# An antibody Fv against an acidic face of a DUF5619 protein

A tryptophan on a β-strand was the landmark of this site on a DUF5619 domain-containing protein from Eubacteriales. Beside it lay an acidic loop and a helix rich in aspartate and glutamate.

Target sequence: MKAPKEIASKAERYEELKKEIDTLYEELEEFANANGFEDFWINGFGVSQEPNGEEQFNGEYCDQWMRGEDSGDGIYYYPIEGSTQYFWIAYAF

Starting antibody Fv: VH: QVQLQESGPGLVKPSETLSLTCTVSGGSITSRKQFWGWIRQPPGKGLEWIGSISHSGTAYYNPSLKSRVTISVDTSKNQFSLKMNSMTAADTAVYYCARERLTKKSFFSDGITADLDYWGQGTLVTVSS VL: QSALTQPPSVSGAPGQRVAISCTGSSANIGADTTIHWYQQLPRTAPKLLIYGRSLRASGVPDRFSGSQSGTSASLVITGLQPEDEADYFCQSYDDNVNEVVFGTGTKVTVL

The predicted pose of the binder on its target:
């Protein structure tokens, strides 16, 4: 069975989008590294309301969770100026 | 700001062992996302990677030099070192230490790349005949 | 271990555009290979210039840029300045064996 041209076109678009995502990932990772995440692997970025509105998910609180000495992961939330949303960084150690 | 400084003798006799130390300041040899490397450059020529070491002591070497090179790390002194046996005139070069910063090549793969974001000033090592 | 191939030299007048190619096999420069670039001014250590897909190291003017396609990468300098006269090296990393691979080096001459 040969692949339809329409499916091939979608695959090409998919590859283009991956390249765009990788460019954004590098820029956001550079921000994260400059802001205390240089020694962590980064699993993702995004914008959302903080989970359940709990203050313990802001940046300072997430750092305290990492002192557990195990490998693990976390999410660091930055308030966005002028917004009710947070920029978040998902990281692993 | 991380700084690296090479130290060791600038003159080595043929057949003898070169021993260099790199002292790291402004940062610590502790991260799993960093390797610590040695690079050399013969006068007027290009850069040759000698080898690298992780904070935990795992070393990787240029295959062409591996038989006579040992790299070690001492995290308590924040230093890493190079030993190269059986020196010859062809080994005359400026020797640099550098930090290798490991990052992902792509969000969509497990591949790793490394760049060398901090370099020592280099030390000339001459092998007299 | 193989080196990445660069032209031995390129030249340009002040204000011109020059490009430095960096070419390797698919093992060194492939679809997933990232190429980093270093500037080495006379009698100084190399310094990181371009890293990742297109990031410039701190203090590097935006007239320096990098790109990559297939098994080739390119460093471009626009608006060439006399202080850009230096040696330039590309570099890749082979994560199968944890080896750093440098390019052969390119001398940029400002006419």

All structures and outcomes described here were computed from predicted complexes and their interfaces, not measured. Binder residues carry H: for the heavy chain or L: for the light chain, and target residues have no prefix. Numbering runs sequentially along each chain.

In the starting model, H:K33, H:K104 and H:I112 gathered around the tryptophan, W41. CDR-H1 met the loop at D39, while CDR-H3 and CDR-L2 converged on the helix at D22. Each candidate was made from the best design so far, called the parent sequence, and compared with it.

## H:S31L/L:L55M

H:S31 in CDR-H1 lay against D39 and hydrogen-bonded to it, while L:L55 in CDR-L2 only grazed E26 and E30. The two mutations improved predicted affinity, and this candidate became the parent sequence.

H:L31 stayed against D39 without the hydrogen bond, and L:M55 settled along E26, E27 and E30. The backbones of H:R32 and H:K33 gained hydrogen bonds to D39, and H:R101 formed a salt bridge with E30. Flexible methionine may have suited the glutamates' aliphatic stems, although neither mutation was tested alone.

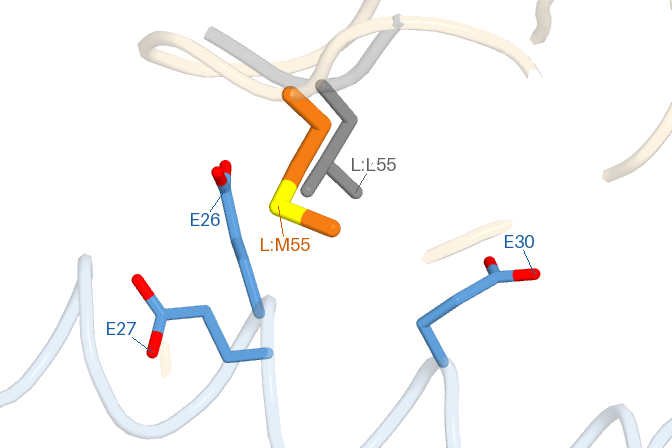
L:L55M beside E26, E27 and E30, with the old side chain gray, the new one orange and target residues blue. Each close-up shows one of several predicted models, with close polar atoms joined by dashes; a bond that most other predictions lack is treated as absent in the text.

## H:R32V/L:R53Y

H:R32 hydrogen-bonded to the backbone of D70 and, through its own backbone, to D39. L:R53 lay across D22 and E26, forming a salt bridge with D22. Both were replaced, and the predicted outcome for binding was a steep decline.

The Fv could not be placed reliably on the target. Removing two positive charges opposite an acidic surface was a plausible cause.

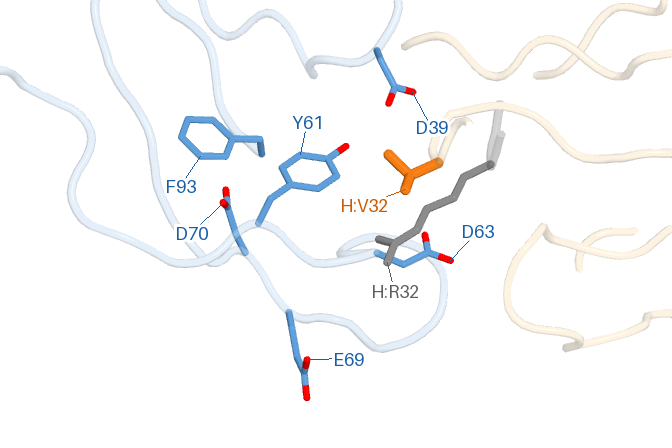
H:R32V among target residues including D39, E69 and D70.

## H:T103L/H:S106M

In CDR-H3, H:T103 brushed E29 and W41, and H:S106 hydrogen-bonded to D22. With leucine and methionine in their places, predicted binding went down sharply.

No dependable arrangement emerged. Methionine could not have reproduced serine's hydroxyl bond, which may account for part of the loss.

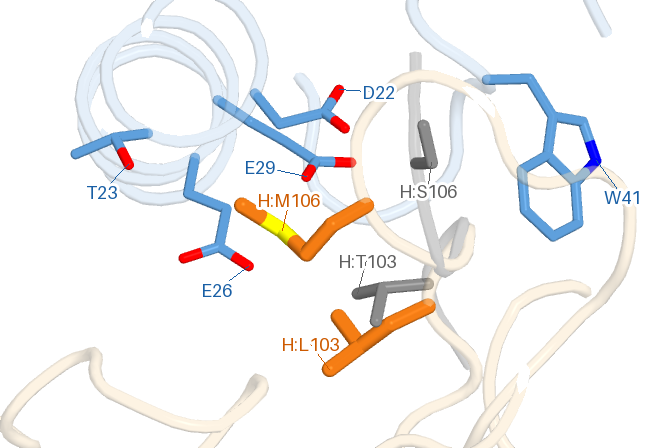
H:T103L/H:S106M laid onto the parent's pose, near D22, E29 and W41.

## H:I112L/L:Y51S

H:I112 in CDR-H3 rested on W41, and the framework residue L:Y51 hydrogen-bonded to E30. With these mutations, the binder's modelled hold loosened.

The new contacts were uncertain. Serine was probably too short to reach E30, and leucine's different branching may have fitted the indole less well.

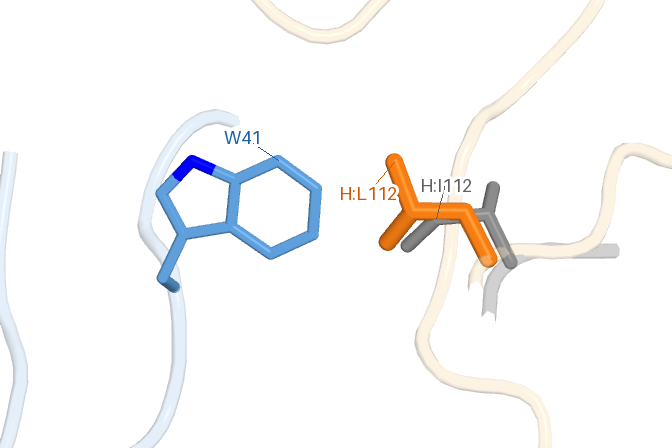
H:I112L next to W41.

## H:F108L/L:G52M

H:F108 in CDR-H3 covered K18, I21 and D22 on the helix, while L:G52 in CDR-L2 scarcely reached E26. After the two mutations, predicted affinity was lower.

The model gave no trustworthy geometry. Leucine offered less surface than the aromatic ring, and a side chain replacing glycine might have crowded its loop.

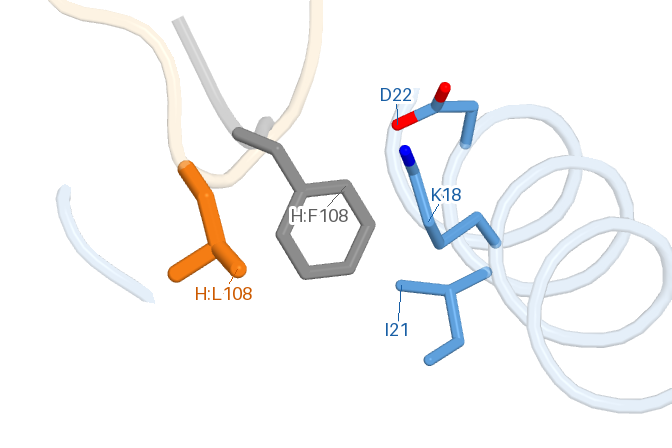
H:F108L beside K18, I21 and D22.

## H:L31M/H:S106N

H:L31 leaned on D39, and H:S106 made its hydrogen bond to D22. Lengthening both side chains weakened predicted affinity.

H:M31 reached E38 as well as D39, while H:N106 touched D22 without a hydrogen bond. Nearby, H:F107 gained contact with I21 and H:F108 lost contact with D22. The added packing apparently did not make up for the disturbance around that aspartate.

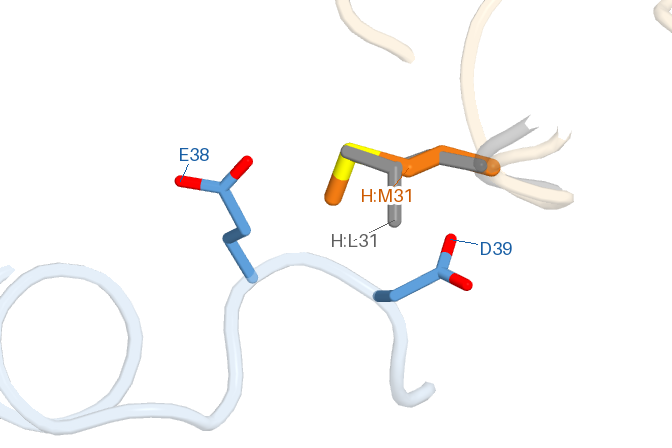
H:L31M beside E38 and D39.

## H:R99Y/H:S106K

H:R99 in CDR-H3 formed a salt bridge with E38, and H:S106 bonded to D22. Tyrosine and lysine were introduced, and the computed result was a large decline in binding.

The complex was poorly defined. Tyrosine could not preserve the salt bridge, and lysine, despite a charge complementary to D22, may have been too long for serine's place.

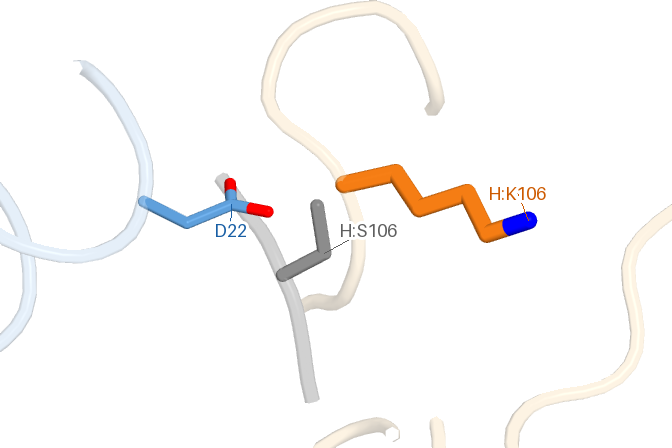
H:S106K next to D22.

## H:Q34N/H:K104Y

H:Q34 in CDR-H1 made marginal contact with E38, and H:K104 in CDR-H3 lay against W41. Predicted binding fell steeply with this pair of mutations.

No contacts could be assigned with confidence. A lysine can lay its methylene chain along an indole while keeping its charge exposed, an arrangement that rigid, neutral tyrosine perhaps could not match.

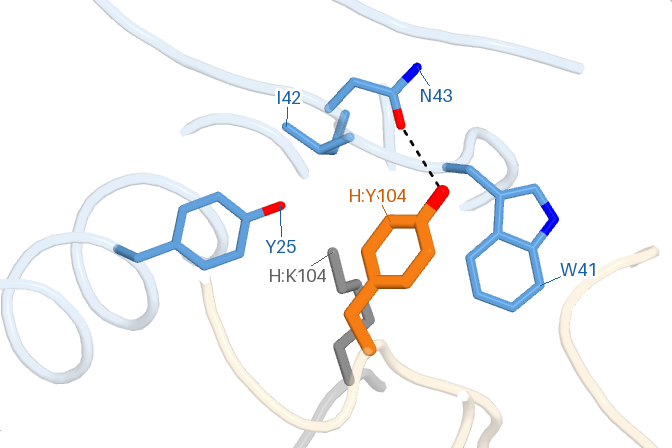
H:K104Y among Y25, W41, I42 and N43.

## H:L31T/L:S54D

H:L31 contacted D39, and L:S54 in CDR-L2 skimmed T23 and E26. With threonine and aspartate there, the predicted hold loosened greatly.

The binder's position was left in doubt. Repulsion between the new carboxylate and the acidic helix was one reasonable explanation.

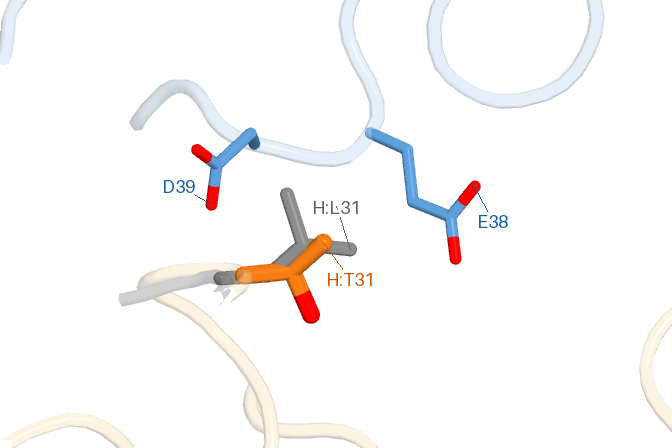
H:L31T beside E38 and D39.

## H:L102K/L:Y51F

H:L102 in CDR-H3 lightly touched W41, and L:Y51 hydrogen-bonded to E30. After these mutations, predicted affinity was about the same, and the parent sequence was retained.

H:K102 rested on W41, L:F51 rested on E30, and H:Q34 gained a hydrogen bond to the E38 backbone. The tyrosine hydroxyl thus seemed dispensable when the ring remained, although the new contacts could have masked a cost.

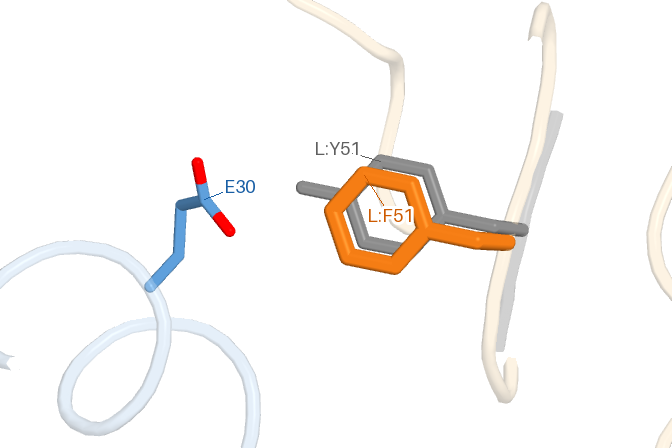
L:Y51F next to E30.

## H:R99I/H:F108M

H:R99 paired with E38, and H:F108 spanned K18, I21 and D22. Substituting isoleucine and methionine weakened predicted affinity.

The resulting placement was unreliable. The lost charge pair, the lost flat ring against the helix, or both could have been responsible.

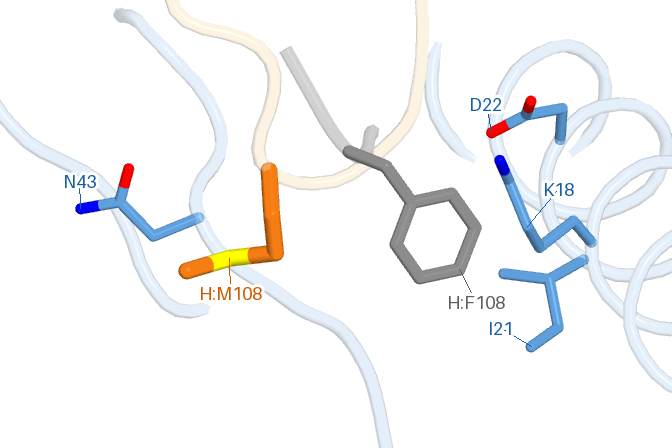
H:F108M near K18, I21, D22 and N43.

## L:G52P/L:R53N

L:G52 sat at the edge of E26, while L:R53 paired with D22 and bonded to E26 through its backbone. These neighbours were changed together, and the expected outcome for binding was a decline.

The model did not settle on a clear interface. Asparagine lacked arginine's charge and reach, and proline may have distorted the loop.

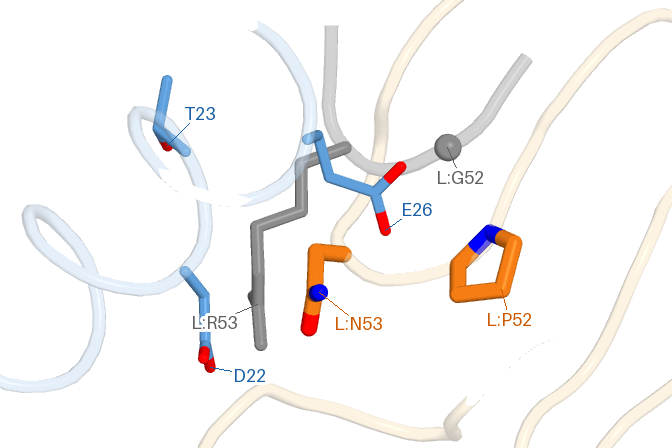
L:G52P/L:R53N opposite D22, T23 and E26.

## H:L31R/L:R53S

H:L31 lay on D39, and L:R53 engaged D22 and E26. When the first became arginine and the second serine, predicted binding went down markedly.

The new geometry was uncertain. Because net charge was unchanged, the result suggested that the location of an arginine mattered.

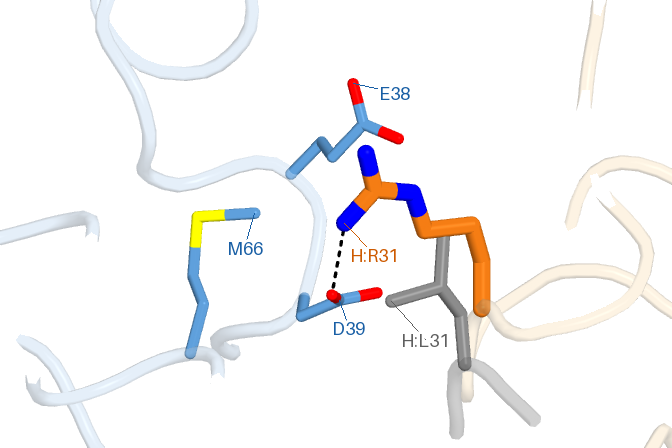
H:L31R near E38, D39 and M66.

## H:T103R/L:T34L

H:T103 only grazed E29 and W41, and L:T34 in CDR-L1 had no consistent target contact. With these mutations, the modelled hold tightened, and both were carried into the parent sequence.

H:R103 formed salt bridges with E29 and E30, and H:K33 gained one with E29. L:L34 merely brushed E26. The contacts pointed to better charge pairing along the helix, though a contribution from the leucine could not be excluded.

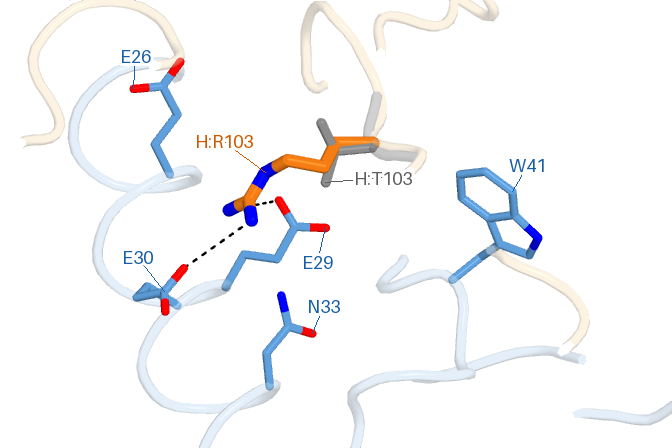
H:T103R among E26, E29, E30, N33 and W41.

## H:R99F/H:S106V

In the new parent sequence, H:R99 still paired with E38 and H:S106 still bonded to D22. After both became hydrophobic, predicted affinity was far lower.

No credible binding mode was found. Neither new side chain could donate a hydrogen bond, probably leaving both carboxylates less well satisfied.

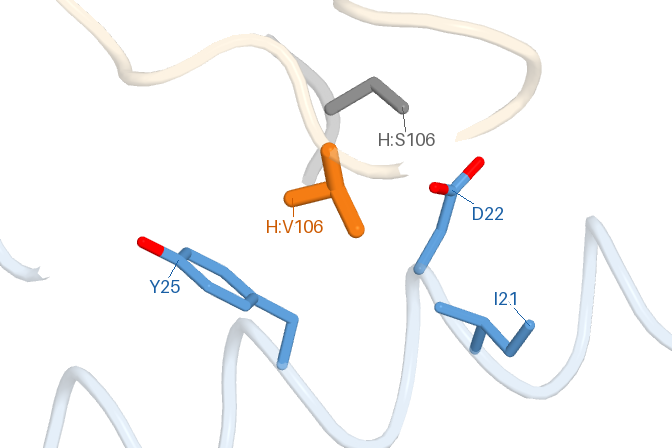
H:S106V near I21, D22 and Y25.

## H:Q34A/H:R101Y

H:Q34 now hydrogen-bonded to E38, and H:R101 in CDR-H3 formed a salt bridge with E30. With alanine and tyrosine there, predicted binding went up, and this candidate became the parent sequence.

H:A34 made no lasting contact, but H:Y101 lay against E38 and hydrogen-bonded to its backbone and to N33. H:L102 settled onto W41 and H:K104 bonded to the I42 backbone, while H:R103 lost its bridge to E30. Closer fit apparently outweighed the lost charge pairs. Alanine may have made room for the ring, but the two effects were not separated.

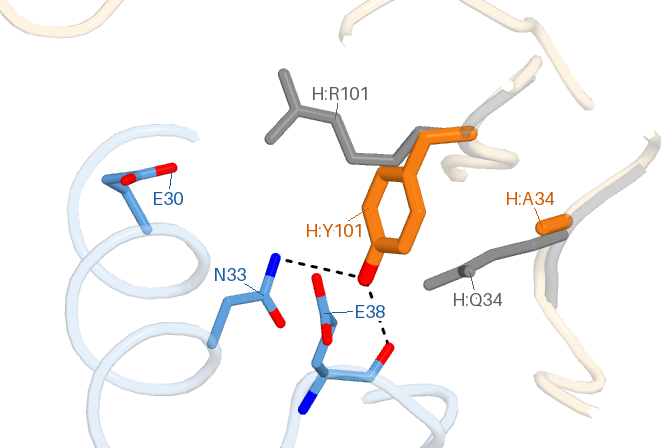
H:Q34A/H:R101Y near E30, N33 and E38.

## H:R99M/H:R103L

H:R99 and H:R103 formed salt bridges with E38 and E29, respectively. Replacing them with methionine and leucine weakened predicted affinity.

H:M99 had no persistent partner, and H:L103 only skimmed E29 and W41. H:R32 gained a hydrogen bond to the D39 backbone, seemingly too little to offset the missing salt bridges.

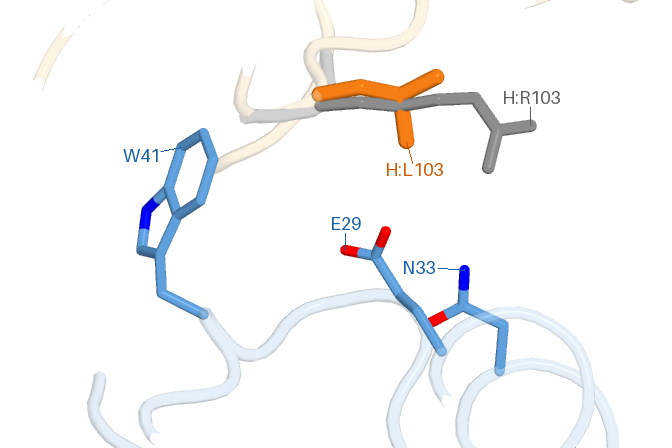
H:R103L near E29, N33 and W41.

## H:K33T/H:Y101R

H:K33 paired with E29, lay along D39, F40 and W41, and hydrogen-bonded to the loop. H:Y101 engaged N33 and E38. The lysine was changed to threonine and the tyrosine returned to arginine, and the predicted outcome for binding was a decline.

H:T33 kept contact with F40 and W41 and bonded to the E38 backbone, but neither it nor H:R103 paired with E29. H:R101 retained tyrosine's hydrogen bonds without its packing. The cost probably lay in the lost E29 bridges, the missing ring, or both.

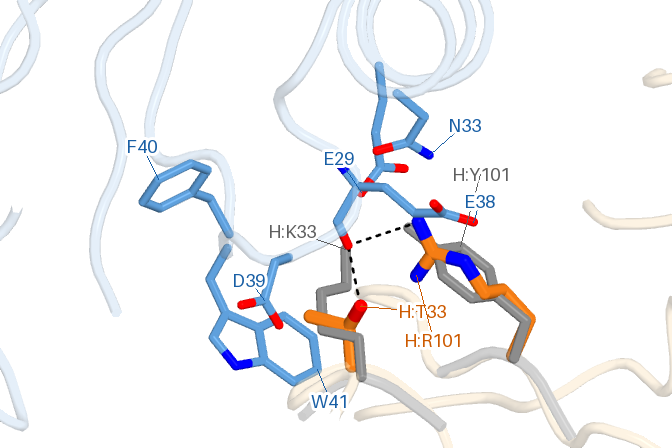
H:K33T/H:Y101R among E29, N33, E38, D39, F40 and W41.

## The resulting design

The best design combined H:S31L/L:L55M, H:T103R/L:T34L and H:Q34A/H:R101Y. Its predicted binding was far better than that of the starting Fv, and its interface was modelled with moderate confidence.

Final sequence: VH: QVQLQESGPGLVKPSETLSLTCTVSGGSITLRKAFWGWIRQPPGKGLEWIGSISHSGTAYYNPSLKSRVTISVDTSKNQFSLKMNSMTAADTAVYYCAREYLRKKSFFSDGITADLDYWGQGTLVTVSS VL: QSALTQPPSVSGAPGQRVAISCTGSSANIGADTLIHWYQQLPRTAPKLLIYGRSMRASGVPDRFSGSQSGTSASLVITGLQPEDEADYFCQSYDDNVNEVVFGTGTKVTVL

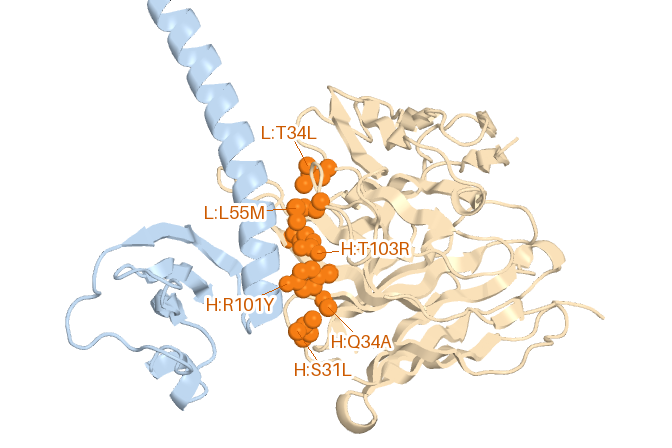
The whole final complex, with the target pale blue, the binder pale orange and side chains that differ from the start as orange spheres.

## What the target asked of a binder

Because mutations came in pairs, preferences at single positions remained inferences. The predictions favored long, positive side chains placed at particular carboxylates: H:K33 and H:R103 at E29, H:R99 at E38, and L:R53 at D22 and E26. Around W41, they favored the aliphatic surfaces of H:K33, H:L102, H:K104 and H:I112.

Along the helix, the preferred design offered D22 the small hydroxyl side chain of H:S106, with the rings of H:F107 and H:F108 alongside. Flexible L:M55 and an aromatic residue at L:51 met the glutamates. At the acidic loop, it placed H:L31 against D39 and used H:Y101 for both packing and hydrogen bonding.

The predictions disfavored candidates that enlarged H:S106, removed the ring of H:F108, neutralized H:R99 or L:R53, or added an acid facing the helix. They did not simply reward positive charge, since one improvement gave up an arginine. They favored charge where it met a partner, supported by close packing.